The target is a DnaA-like protein from Dysgonomonas.

Target sequence: MLEDKILKPQLTDLQHIPMLYDWHKSIASEIKDFPDKDSTEYKQVFLFCILILYCPRALTDDFMIRGLRQHLAILFNLSPSHISNLIKNISFYYKKYSKFRNDCDTVLAEIQFRIEKRILELIQRK

Starting nanobody, numbered sequentially along the chain: QVQLVESGGGLVQAGGSLRLSCAASGFTVSDYAMAWFRRAPGKEREFVAYIFAVGSRTEYTDSVKGRFTISRDHAKNTVSLQMNSLRPEDTAVYYCAKIDYEGGRYYEYWGQGTRVTVSA

Co-folded model of the target and the binder:
């Protein structure tokens, strides 16, 4: 469940976040009954993925790495406090609501697959 | 501590089959991408097969597509390479590798290898 996804951070370069959001939008467009693009739930699925990739402790502790909240605030054109409020509920929603959990799992898996493909391309060029 | 131990190599005639196994310790095989590489005599290491951490998808170098299959066994914590329709050019030392990515970089952890010789 959620504990199985709390691993070491896989990413560190916050400049990649806009690219990851482009991937999120592409992936979301392929999922049946995915939340509307302007909805809170749409943003929270992406925020779940970003936390798993950059700062998985934020899902279990009151912890955040430097700069992540500000990058997300810029991305969504929201205040840092609004980002904090969106994040606060993610762990609870993941545990309680099966549709939210399934959307999170699907999008995260596709993002992680795209990351692995880029790594495999590097391995093949060696 | 990460350890990878390959086995199952040997001498086989062209057209034959072998199954290589990679026993892993210090980590759970199903949580990571795993790969097979090989080094033929006098040549540089080359990529053979890759199994993704997510979704159990696989990729192969062109020369082995349709003949080799990478798989993993969670219960035994192993990765396998089934090699069918072997050819003399498949002769090499085969290495199992764990591919770990963390902090924006990837790391390769290698076994000591198992020798495969395919005779004409």
């Amino acid at each position: 469940m959620l504990e199985d996804k709390i691993l070491k951070p896989q990413l560190t370069d916050l400049q990649h976040i806009p690219m990851l959001y482009d991937w999120h939008k592409s992936i979301a467009s392929e999922i049946k009954d995915f939340p509307d693009k302007d909805s809170t739930e749409y943003k929270q699925v992406f925020l779940f993925c970003i936390l798993i990739l950059y700062c998985p402790r934020a899902l279990t502790d009151d912890f955040m790495i430097r700069g992540l909240r500000q990058h997300l605030a810029i991305l969504f054109n929201l205040s840092p406090s609004h980002i904090s409020n969106l994040i606060k509920n993610i762990s609870f929603y993941y545990k309680k609501y099966s549709k939210f959990r399934n959307d999170c799992d699907t999008v995260l898996a596709e993002i992680q697959f795209r990351i692995e493909k880029r790594i495999l391309e590097l391995i093949q060029r060696k | 501590q990460v350890q990878l131990v390959e086995s199952g190599g040997g001498l086989v005639q062209a057209g034959g089959s072998l199954r290589l196994s990679c026993a892993a310790s210090g980590f759970t095989v199903s949580d990571y991408a795993m790969a097979w590489f090989r080094r033929a005599p006098g040549k540089e290491r080359e990529f053979v097969a890759y199994i993704f951490a997510v979704g159990s998808r696989t990729e192969y170098t062109d020369s082995v597509k349709g003949r080799f299959t990478i798989s993993r066994d969670h219960a035994k914590n192993t990765v396998s390479l089934q090699m069918n329709s072997l050819r003399p050019e498949d002769t090499a030392v085969y290495y199992c590798a764990k591919i770990d990515y963390e902090g924006g970089r990837y790391y390769e952890y290698w076994g000591q290898g198992t020798r495969v010789t395919v005779s004409a």

All structures and binding changes here are computed predictions, and none has been confirmed by measurement.

## Mutant 1

The predicted affinity of the F52Y/G104L mutant is about the same as that of the starting nanobody, which remains the template. In CDR2, Tyr52 keeps the old ring's contacts with target Phe113, Glu116, Lys117 and Leu120. In CDR3, Leu104 trades glycine's backbone hydrogen bond to target Gln10 for packing against His16 and Arg118, so gains and losses may cancel.

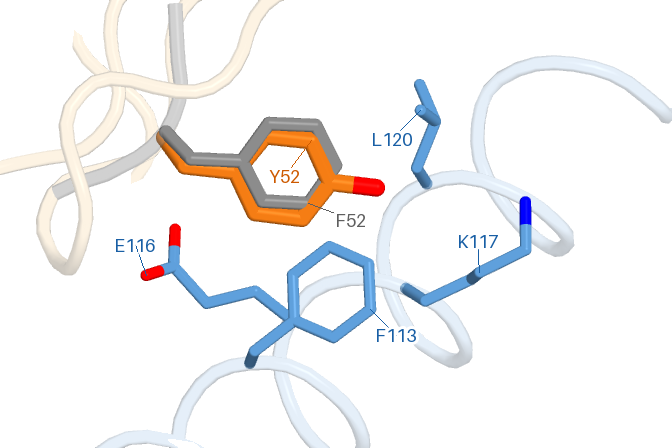
F52Y beside target Phe113, Glu116, Lys117 and Leu120, with the old side chain gray, the new one orange and target residues blue. Only one of the repeated predictions is pictured each time, with dashes for its possible hydrogen bonds; the discussion ignores those that don't recur across predictions.

## Mutant 2

With V54T, R57E, G103D and Y106V in place, predicted binding falls sharply. No reliable complex emerges, leaving only the old contacts as clues. Glu57 puts a negative charge where arginine paired with target Glu110, and Val106 is probably too short to replace a ring spanning target Ile119, Leu122 and Ile123.

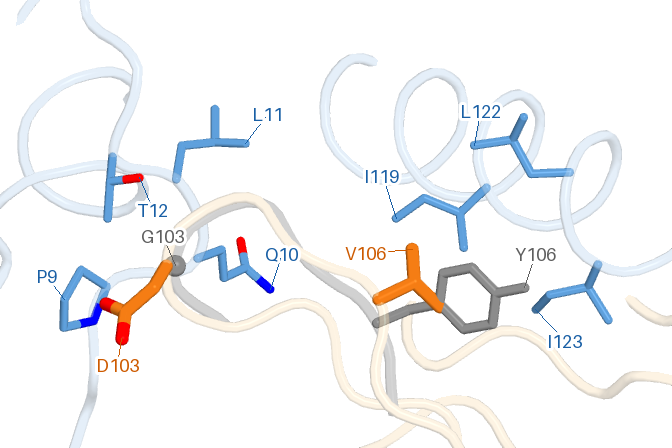
G103D and Y106V with target Pro9, Gln10, Ile119 and Ile123.

## Mutant 3

Together, F52N, R57W, Y101M and Y106W greatly weaken predicted binding. They alter three aromatic contacts and remove the salt bridge to target Glu110. The mutant cannot be placed with confidence, so the cause stays unresolved.

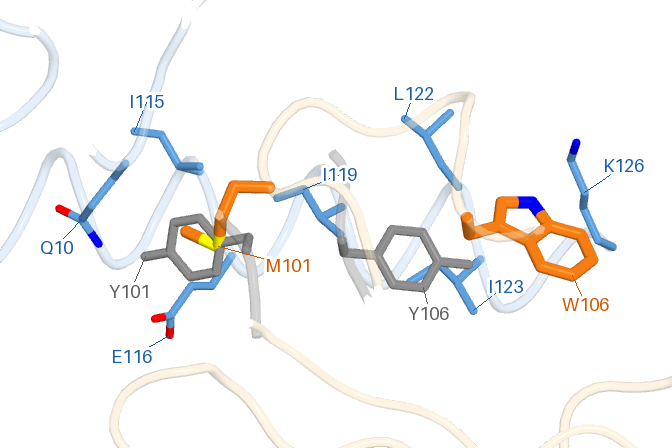
Y101M and Y106W with target Gln10, Ile115, Ile119 and Ile123.

## Mutant 4

The combination Y50H/F52N/G103Q/Y106Q seems to matter little for predicted binding, and the template stays. His50 keeps a hydrogen bond to target Glu116, while the other three positions lose most or all of their contact. The nanobody shifts, pairing its Asp31 with target Lys5 and resting its Phe37 on target Leu120, which may compensate.

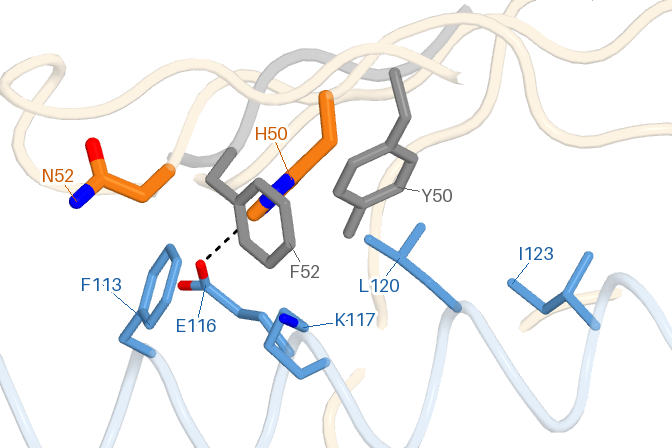
Y50H and F52N with target Phe113, Glu116 and Leu120.

## Mutant 5

The D31R/Y50W mutant has higher predicted affinity and becomes the template. In CDR1, the long Arg31 side chain hydrogen-bonds to the backbone of target Asp4, where aspartate had no lasting contact. Trp50 gives up a hydrogen bond to target Glu116 but extends its nonpolar packing from Leu120 to Ile123. Either change could explain the gain.

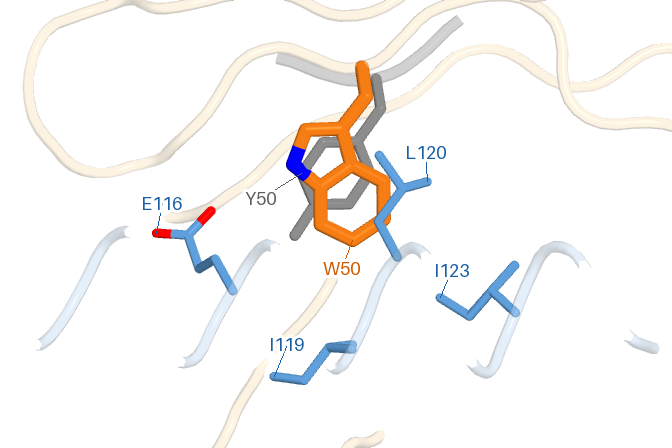
Y50W with target Glu116, Leu120 and Ile123.

## Mutant 6

With V54H and Y101I in place, predicted binding rises, and both carry forward. Their own contacts do not explain this: His54 only grazes target Gln112, where valine packed against Ala109 and Gln112, and Ile101 keeps target Gln10 and Ile119 but loses Leu11 and Ile115. The benefit may lie elsewhere, since binder Arg31 now forms a salt bridge with target Asp4.

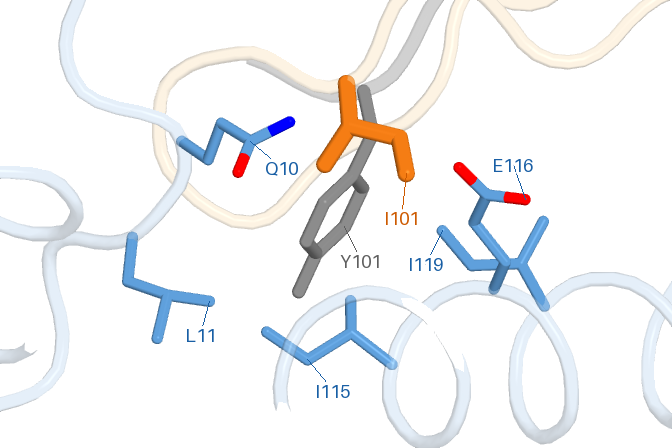
Y101I with target Gln10, Leu11, Ile115 and Ile119.

## Mutant 7

W50Y, A53R, E102D and G103L together weaken predicted binding severely. Tyr50 and Arg53 add hydrogen bonds to target Glu116 and Gln10, but Asp102 loses the packing against target Lys8, and Leu103 loses glycine's backbone bonds to target Pro9 and Gln10. Leucine may be too bulky for that close approach. The salt bridge to target Asp4 also disappears.

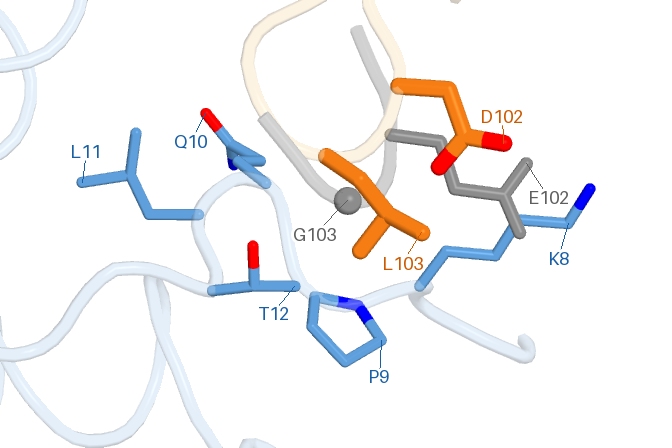
G103L and E102D with target Lys8, Pro9 and Gln10.

## Mutant 8

The pair F52Y/E102I appears neutral for predicted binding and is not kept. Tyr52 meets the same target residues as phenylalanine, suggesting that its hydroxyl adds little. Ile102 only brushes target Lys8, against which glutamate packed.

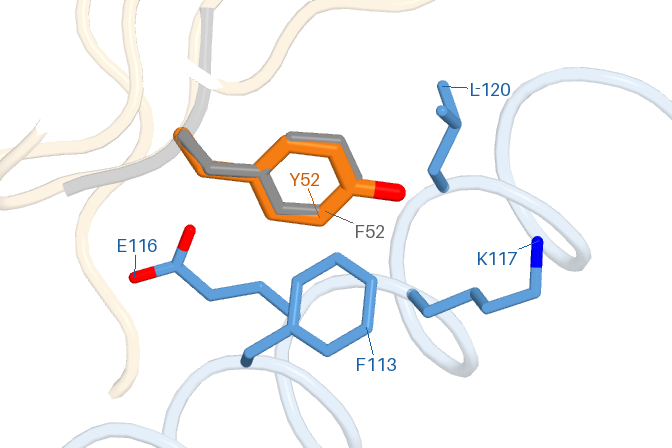
F52Y with target Phe113, Glu116 and Lys117.

## Mutant 9

The computed affinity of Y32F/A53V roughly matches that of the template, which is retained. Phe32 loses only a marginal contact with target Leu7. Val53 adds packing against target Glu116 and keeps alanine's hydrogen bond to it, a bond made by the binder's backbone.

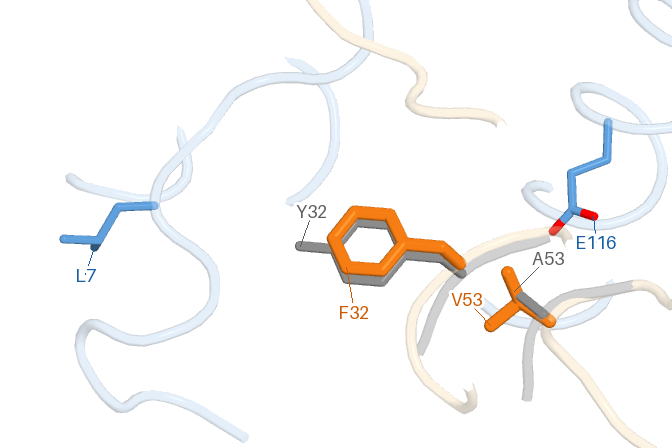
A53V and Y32F with target Leu7 and Glu116.

## Mutant 10

With W50F, F52Y, D100E and E102I in place, predicted binding rises, giving a new template. The smaller Phe50 keeps target Leu120, while framework Phe47 takes up its contact with target Ile123. Glu100 just reaches target Lys8, and Tyr52 and Ile102 keep their predecessors' partners. Because F52Y/E102I alone was neutral, the gain probably requires W50F, D100E or both.

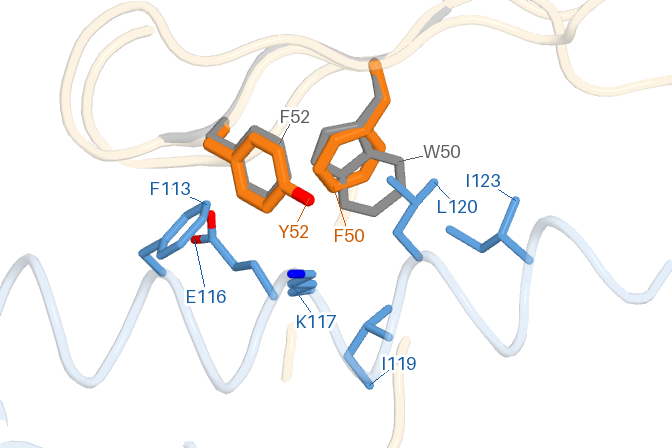
F52Y and W50F with target Phe113, Lys117, Leu120 and Ile123.

## Mutant 11

R57W with I102L weakens predicted binding. Leu102 lies against target Lys8 as isoleucine did. Trp57 still covers target Phe113 but cannot replace arginine's salt bridge with target Glu110, making the lost charge the likelier cause.

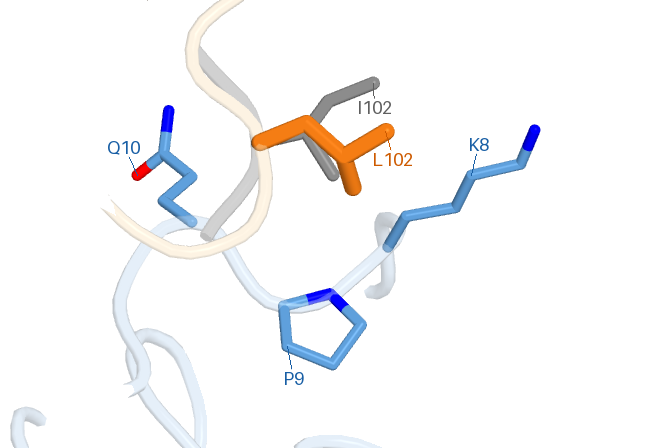
I102L with target Lys8, Pro9 and Gln10.

## Mutant 12

The pair I101Y/Y106L is predicted to hurt binding badly. Tyr106 packed against target Ile119, Leu122 and Ile123 and hydrogen-bonded to Lys126, whereas leucine scarcely reaches the two isoleucines. Hydrophobicity alone thus seems insufficient here. Tyr101 also trades target Gln10 and Glu116 for Leu11, and the salt bridge to target Glu110 breaks, so the blame may be shared.

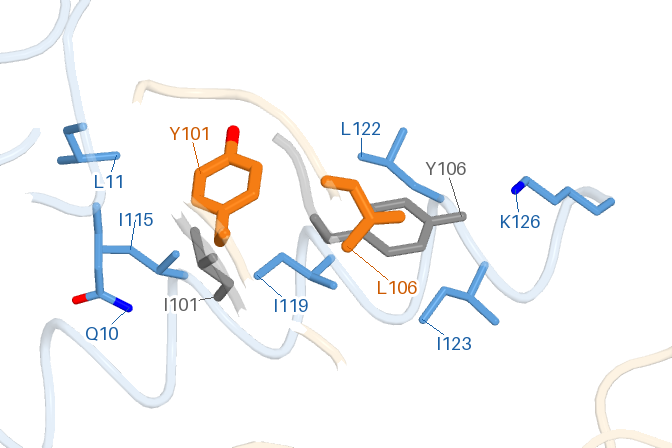
I101Y and Y106L with target Ile115, Ile119, Ile123 and Lys126.

## Mutant 13

The R31D/F50Y/Y52F/H54V mutant, which restores four starting residues, has lower predicted affinity than the template. Asp31 pairs with target Lys5 in place of arginine's bridge to Asp4, Tyr50 and Val54 regain hydrogen bonds to target Glu116, and Phe52 regains target Leu120. These contacts look favorable and do not explain the loss.

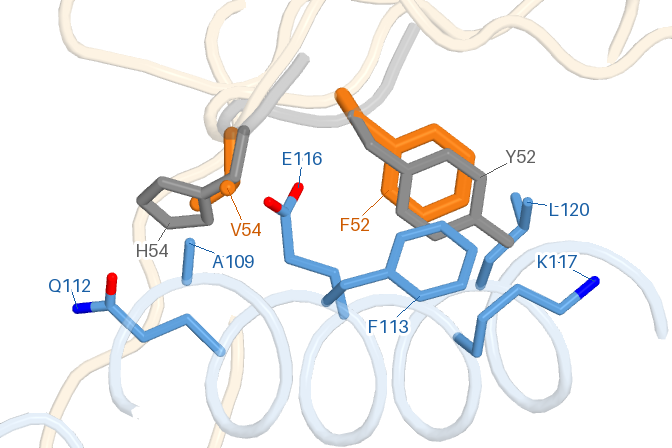
Y52F and H54V with target Ala109, Gln112, Phe113 and Glu116.

## Mutant 14

With A33R and Y106N in place, predicted binding falls steeply, and no dependable structure results. Small, polar Asn106 is unlikely to cover the target's nonpolar patch as tyrosine did. Arg33 may also crowd the spot where alanine lightly touched target Glu116.

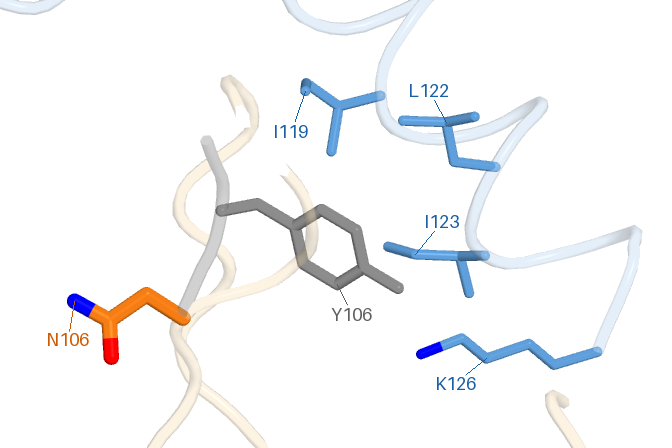
Y106N laid onto the template's pose, with target Ile119, Leu122, Ile123 and Lys126.

## Mutant 15

F50V with Y52N has little effect on predicted binding, and the template stands. Val50 keeps target Leu120 and adds Phe113, while Asn52 retains only target Phe113. Binder Ala33 and Phe37 gain packing against target Glu116 and Leu120, perhaps making up for the missing rings.

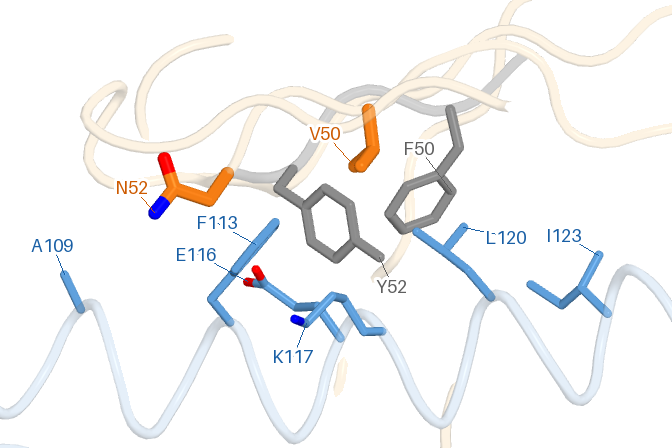
Y52N and F50V with target Phe113, Glu116 and Leu120.

## Mutant 16

The pair Y52K/I101L is predicted to cost a great deal of binding. Lys52 leaves target Glu116 and Lys117 for Ala109, possibly repelled by the like charge of Lys117. Leu101, branched differently from isoleucine, loses target Ile115 and Glu116. The two effects cannot be separated.

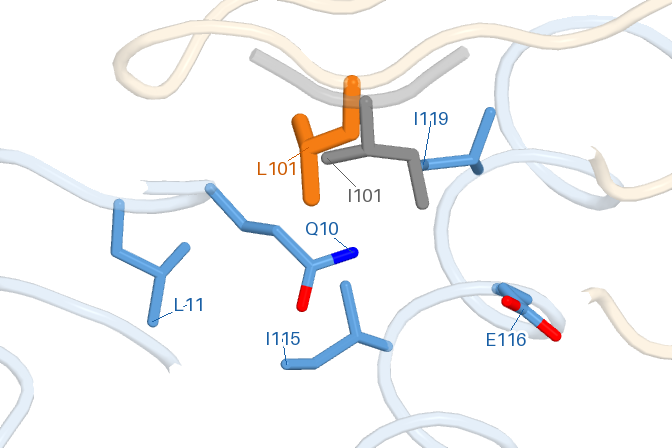
I101L with target Gln10, Ile115, Glu116 and Ile119.

## Mutant 17

The predicted affinity of F50M/I102A/G104L/Y106I is far below the template's, and its placement is uncertain. The replaced residues contacted target Leu120, Lys8, Gln10 and the patch around Ile119. Losing binder Tyr106 is a plausible cause, though it is not tested alone.

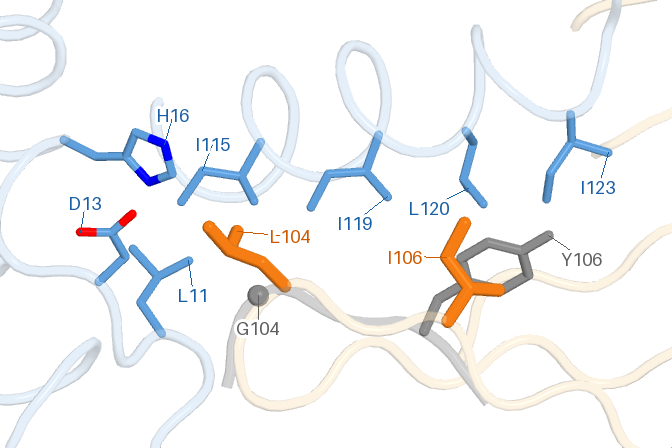
Y106I and G104L with target His16, Ile119 and Ile123.

## What the predictions favor

Mutant 10 is the best design overall, with far better predicted binding than the start. It carries D31R, Y50F, F52Y, V54H, D100E, Y101I and E102I.

Final sequence: QVQLVESGGGLVQAGGSLRLSCAASGFTVSRYAMAWFRRAPGKEREFVAFIYAHGSRTEYTDSVKGRFTISRDHAKNTVSLQMNSLRPEDTAVYYCAKIEIIGGRYYEYWGQGTRVTVSA

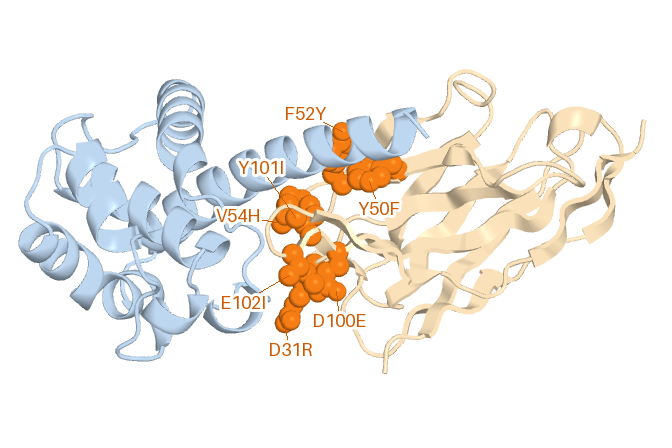
The final complex, with the target pale blue, the binder pale orange and side chains that differ from the start as orange spheres.

The predictions favor nonpolar cover along the target helix from Phe113 to Ile123, supplied by binder Phe37, Phe47, Phe50, Tyr52, Ile101 and Tyr106. Tyrosine suits position 106 because it offers both a broad ring and a hydrogen bond to target Lys126. Isoleucine fits at 101, while positions 50 and 52 accept rings or the smaller valine and asparagine together.

Around this core, the predictions favor binder arginines at 31 and 57, facing target Asp4 and Glu110. They also favor glycines at 103 and 104, whose backbones bond to the target loop at Pro9 and Gln10.

The changes to avoid are removing the binder's positive charge at 57, combining Lys52 with Leu101, and replacing Gly103 or Tyr106, which is tolerated only in one mutant with a shifted pose. Since every mutant combines several mutations, these preferences for individual positions remain inferences.